The target is a Phage-Barnase-EndoU-ColicinE5/D-RelE like nuclease 3 domain-containing protein from Euryarchaeota.

Target sequence: MAGYYSEVLETLEDPDAIYEGGSGELLAAKEIQTDKYIVVVYKEISEKDGFVITAFLSSRRKQLERRRMVWPQQK

Starting minibinder sequence: SMSIKERIKELAELYIKVLKEILKKIDIDEMILVYHVWQGGKEVYVEFELDKKANLLNERKEISDEKLKEEIIKLIEKLIKENIKIIKKLIN

All structures and effects on binding are computed estimates, and none has been tested by experiment.

Replacing binder Glu21 with Leu and Asp29 with Thr gives a weaker predicted binder than the start, which remains the running best. Glu21 forms a salt bridge with target Arg67, although it also lies near the like charge of target Glu25. Asp29, on the first strand, pairs its backbone with target Leu57 and hydrogen-bonds to the backbone of target Ser59. The variant cannot be placed reliably, and either replacement could be responsible.

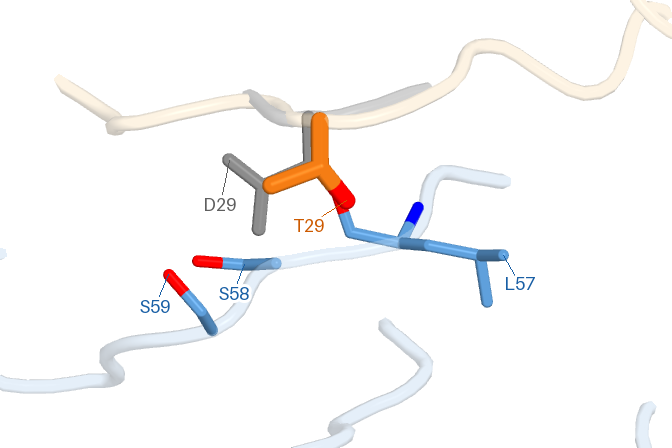
Asp29 to Thr beside target Leu57, Ser58 and Ser59, with the old side chain gray, the new one orange and target residues blue. Each close-up shows one of several predicted models, with close polar atoms joined by dashes; a bond that most other predictions lack is treated as absent in the text.

The variant Leu11 to Ile shows a large gain in predicted affinity and becomes the running best. Both side chains rest against target Phe51 from the first helix, and binder Trp38 gains a contact with target Val52. The branching of Ile may fit this hydrophobic patch better, though the contacts hardly explain so large an effect.

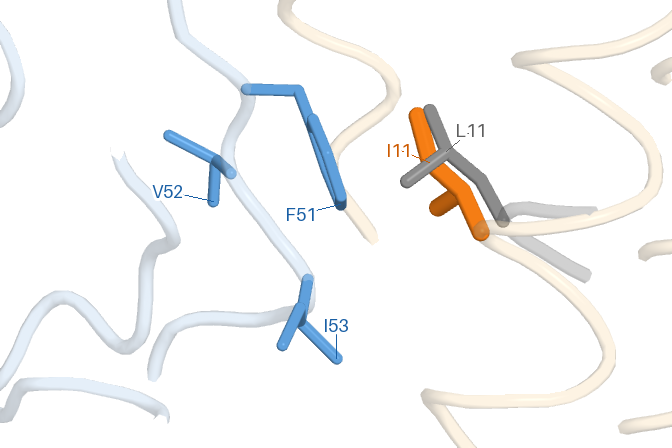
Leu11 to Ile, with target Phe51, Val52 and Ile53.

With Ile26 to Ser, predicted affinity goes down sharply. Ile26 lies in the loop after the first helix and packs against target Phe56, whereas the Ser variant has no dependable bound model. A small polar side chain probably leaves the aromatic ring without the nonpolar cover it needs.

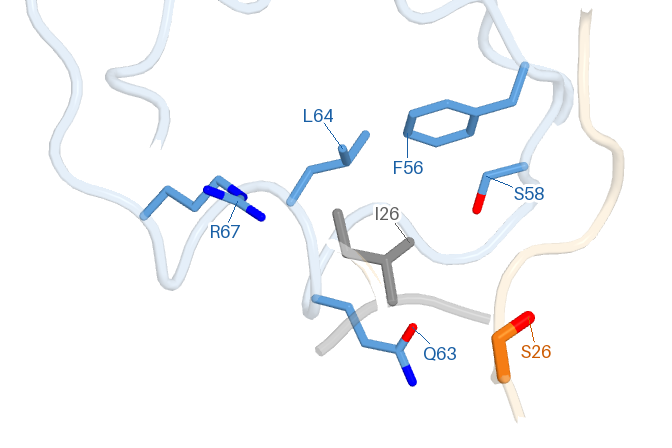
Ile26 to Ser, overlaid on the earlier design's pose, with target Phe56, Gln63 and Leu64.

Lys25 to Glu is evaluated next, and the result is predicted to bind about as tightly as the running best. On the first helix, Lys25 sits near the like charge of target Arg67, and Glu turns that into a salt bridge. Binder Ile32 also adds contacts with target Ile38 and Phe56. Competition from water may limit the value of the charge pair, and the replacement is not kept here.

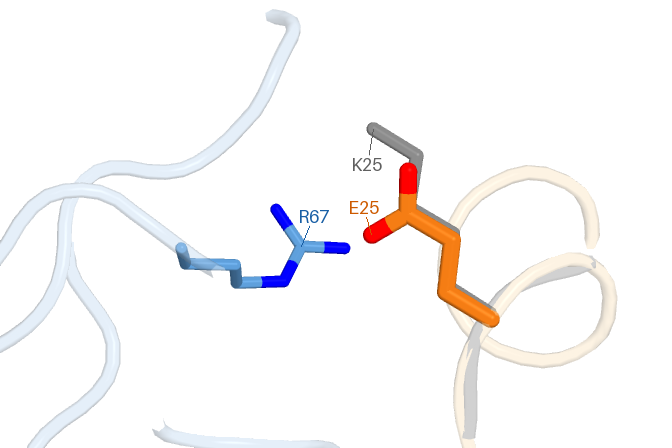
Lys25 to Glu, with target Arg67.

Swap Ile32 to Tyr and the binder ends up weaker in the prediction. This first-strand residue packs against target Tyr4, Ala55 and Leu57 and pairs its backbone with Ala55. Tyr keeps all of these, adding contact with target Phe56 and a backbone hydrogen bond to target Thr54, but binder Glu49 loses touch with target Tyr4. The larger ring may crowd the site despite its extra contacts.

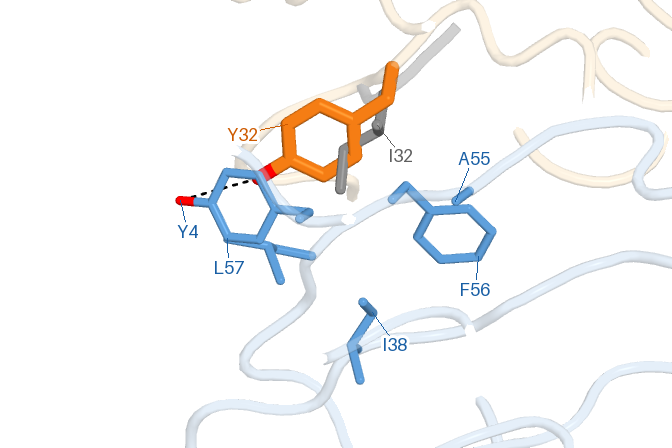
Ile32 to Tyr, with target Tyr4, Ile38, Ala55, Phe56 and Leu57.

The variant Ile28 to Leu brings a large loss of predicted affinity. Loop residue Ile28 lies against target Phe56, and with Leu the modeled complex becomes uncertain. The two side chains have the same size and similar hydrophobicity, which suggests that shape matters at this position.

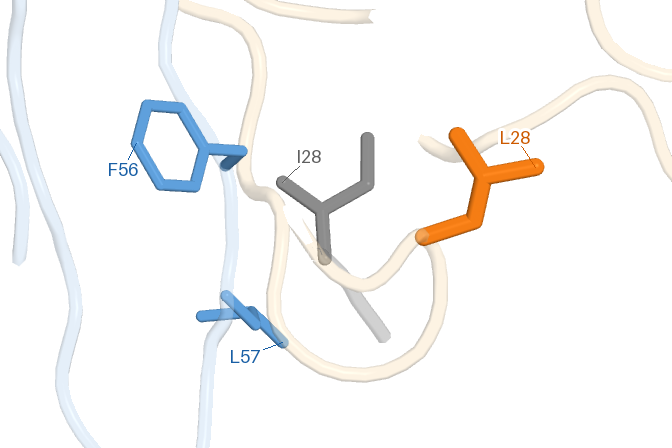
Ile28 to Leu, overlaid on the earlier design's pose, with target Phe56 and Leu57.

With Glu49 to Gln, predicted affinity stays about level, and the running best is unchanged. Glu49, on the second strand, packs against target Tyr4, while Gln only grazes target Ala2. Binder Glu43 loses its hydrogen bond and packing with target Tyr5. New contacts, from binder Ile22 to target Val41 and from binder Ile32 to target Ile38 and Phe56, may compensate.

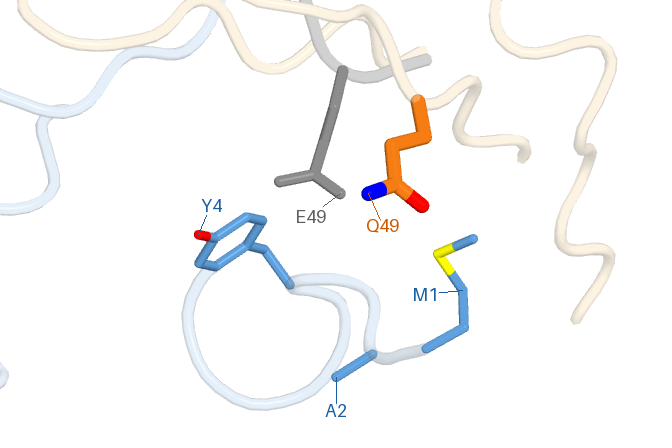
Glu49 to Gln, with target Met1, Ala2 and Tyr4.

Glu30 to Asp and Val37 to Lys are evaluated together, and predicted binding is far looser than for the running best. On the first strand, Glu30 pairs its backbone with target Leu57 and packs against it, while Val37 touches target Phe51. No trustworthy arrangement emerges for the variant. Asp offers less packing surface and Lys brings charge to a hydrophobic patch, so either could do the harm.

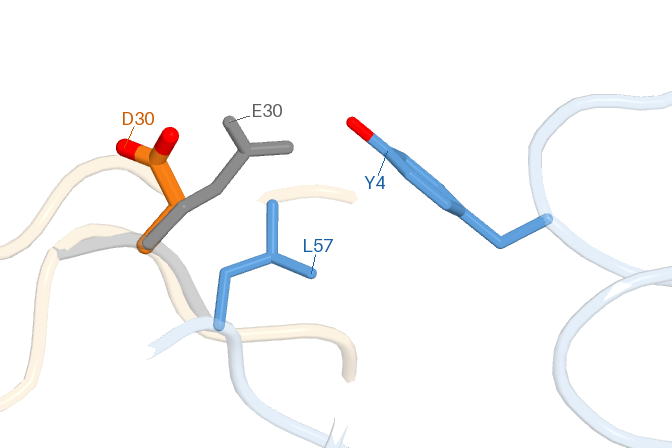
Glu30 to Asp, with target Tyr4 and Leu57.

Changing Glu49 to His leaves a weaker predicted binder. His gives up the contact with target Tyr4 and finds no lasting partner, and binder Glu43 again parts from target Tyr5. Gln causes similar losses without a penalty, so the contacts do not clearly explain the difference.

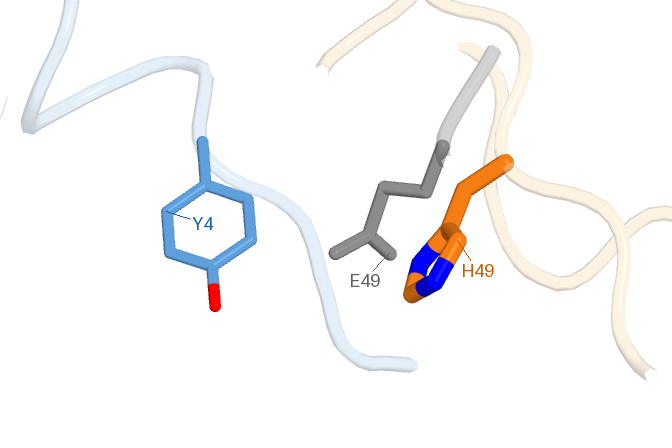
Glu49 to His, with target Tyr4.

The variant combining Ile22 to Phe and Ile63 to Leu shows a loss of predicted affinity. On the first helix, Ile22 touches target Phe56, and Phe also reaches target Leu27, Val41 and Arg67. On the third strand, Leu63 keeps the contact with target Tyr5 but drops target Ala2. Binder Asp27 loses a hydrogen bond to target Gln63, perhaps because the new ring disturbs the loop, but the two effects cannot be separated.

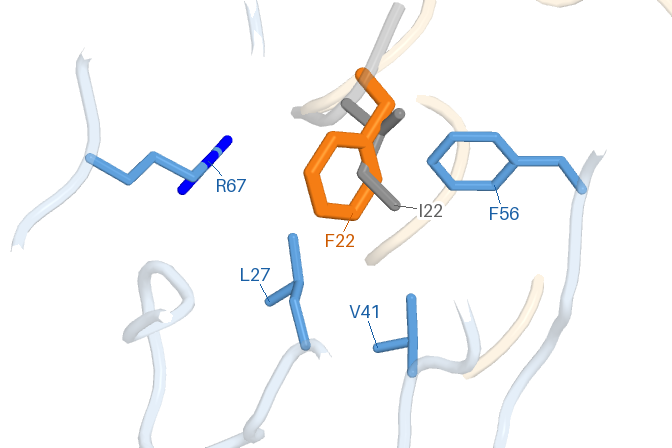
Ile22 to Phe, with target Leu27, Val41, Phe56 and Arg67.

With Glu30 to Leu and Glu43 to Ala, predicted affinity falls steeply. Glu30 lies along target Leu57, and Glu43, on the second strand, hydrogen-bonds to target Tyr5; the variant's own contacts are too uncertain to describe. The Gln49 variant loses the Tyr5 bond at no net cost, and both variants that alter Glu30 fare badly. This points toward position 30, although it is never changed alone.

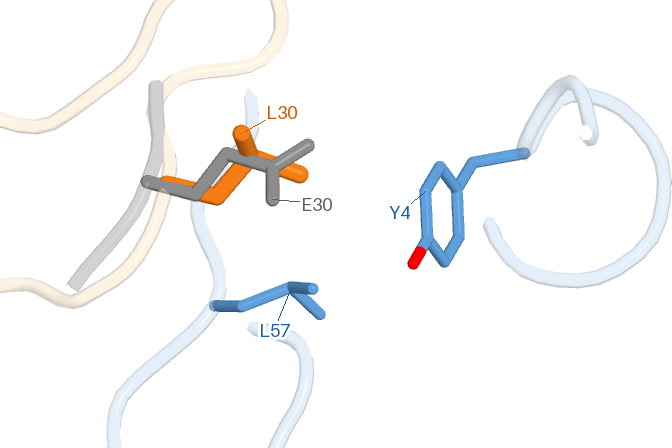
Glu30 to Leu, with target Tyr4 and Leu57.

The replacement under evaluation is His36 to Leu, and the binder is expected to hold the target far more loosely than the running best does. His36 packs against target Val52 and joins the first strand to it by a backbone hydrogen bond. With Leu, no convincing binding mode is found. Since Leu could make the same backbone bond, the flat shape or polarity of the His ring probably matters.

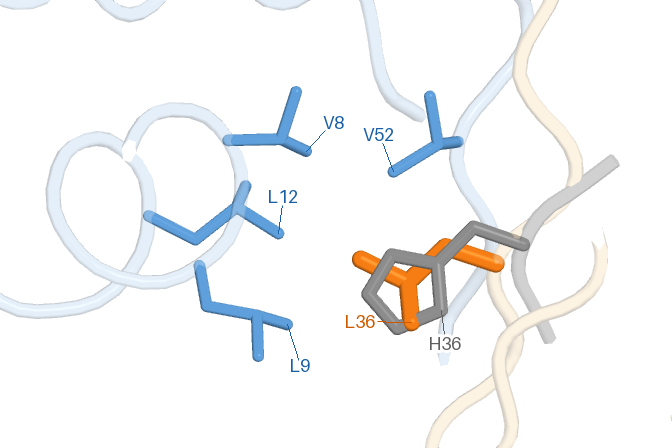
His36 to Leu, with target Val8, Leu9, Leu12 and Val52.

Swap Leu14 to Glu and predicted binding ends up weaker. From the first helix, Leu14 covers target Phe51 and Ile53. Glu keeps the Ile53 contact and forms a salt bridge with target Lys43, but leaves Phe51. The new charge pair apparently does not repay the lost hydrophobic packing.

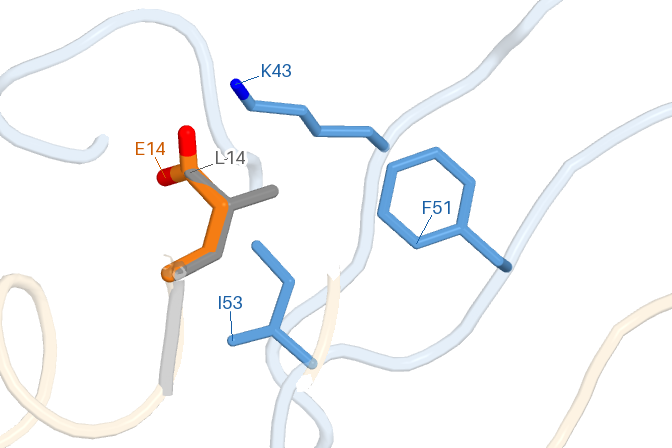
Leu14 to Glu, with target Lys43, Phe51 and Ile53.

The variant pairing Lys25 to Glu with Val34 to Thr yields a gain in predicted affinity, and both join Ile11 in the running best. Glu25 again trades repulsion for a salt bridge with target Arg67. On the first strand, Val34 packs against target Val52, whereas Thr only brushes target Val52, Ile53 and Thr54. Because Glu25 alone is neutral, the gain seems to require Thr34, by itself or in combination, though its light contacts do not show why.

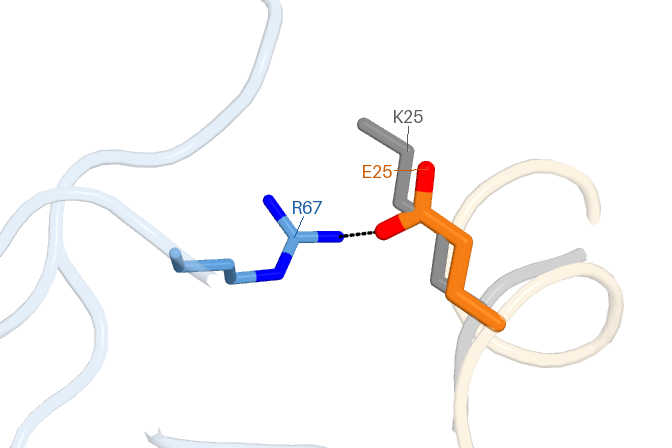
Lys25 to Glu, shown with target Arg67.

With Glu49 to Trp, predicted affinity drops far below that of the running best. Trp retains the contact with target Tyr4 and adds target Gly3, while binder Ile32 loses a backbone hydrogen bond to target Thr54. Binder Glu43 also leaves target Tyr5, as it does in the neutral Gln variant. The bulky indole may therefore do its harm by shifting how the strands meet the target.

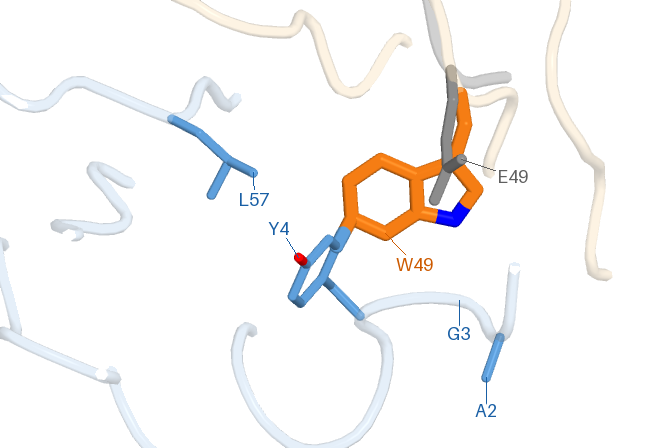
Glu49 to Trp, with target Ala2, Gly3, Tyr4 and Leu57.

When Tyr15 to Ser is evaluated, the result is a tighter predicted binder than the running best, and the replacement is kept. Tyr15, on the first helix, touches target Ile53 and Thr54, and Ser retains only Ile53. Binder Leu19 now meets target Thr54 and binder Lys17 hydrogen-bonds to target Ser23, although binder Ile32 loses its backbone bond to Thr54. The smaller side chain may let the helix settle more favorably.

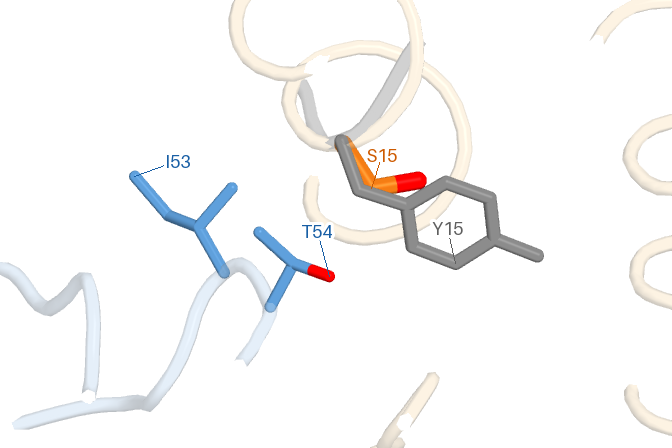
Tyr15 to Ser, with target Ile53 and Thr54.

The best design overall carries Leu11 to Ile, Tyr15 to Ser, Lys25 to Glu and Val34 to Thr. Its interface is modeled with confidence, and its predicted binding is far better than that of the start.

Final sequence: SMSIKERIKEIAELSIKVLKEILKEIDIDEMILTYHVWQGGKEVYVEFELDKKANLLNERKEISDEKLKEEIIKLIEKLIKENIKIIKKLIN

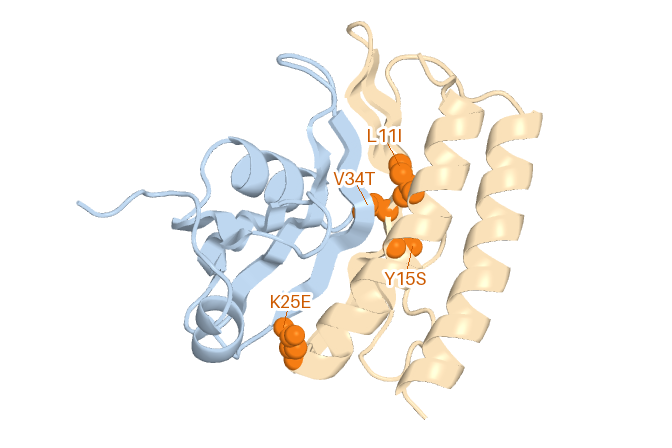
The whole final complex, with the target pale blue, the binder pale orange and side chains that differ from the start as orange spheres.

The predictions favor a binder that grips the target strand from Gly50 to Ser58 with both backbone pairing and closely fitted nonpolar side chains. Binder Asp29, Glu30, Ile32, His36 and Trp38 supply the pairing, and Ile at 32, His at 36 and probably Glu at 30 are preferred to the alternatives tried. Target Phe51 and Ile53 favor aliphatic partners, binder Ile11 and Leu14, with a small residue at binder position 15. Target Phe56 is best covered by binder Ile22, Ile26 and Ile28. At the rim, acidic binder residues Glu25 and Asp27 meet target Arg67 and Arg60, though Glu25 comes with a gain only alongside Thr34. Near target Tyr4, binder position 49 accepts Glu or Gln.

The predictions disfavor Glu at binder position 14 and Ser at 26, where polar groups displace hydrophobic packing, and even the change of shape to Leu at 28. They also disfavor Leu at 36 and aromatic rings at 32, 49 and possibly 22. On this surface, an extra contact or salt bridge does not by itself improve predicted binding, and side-chain fit appears to count for more.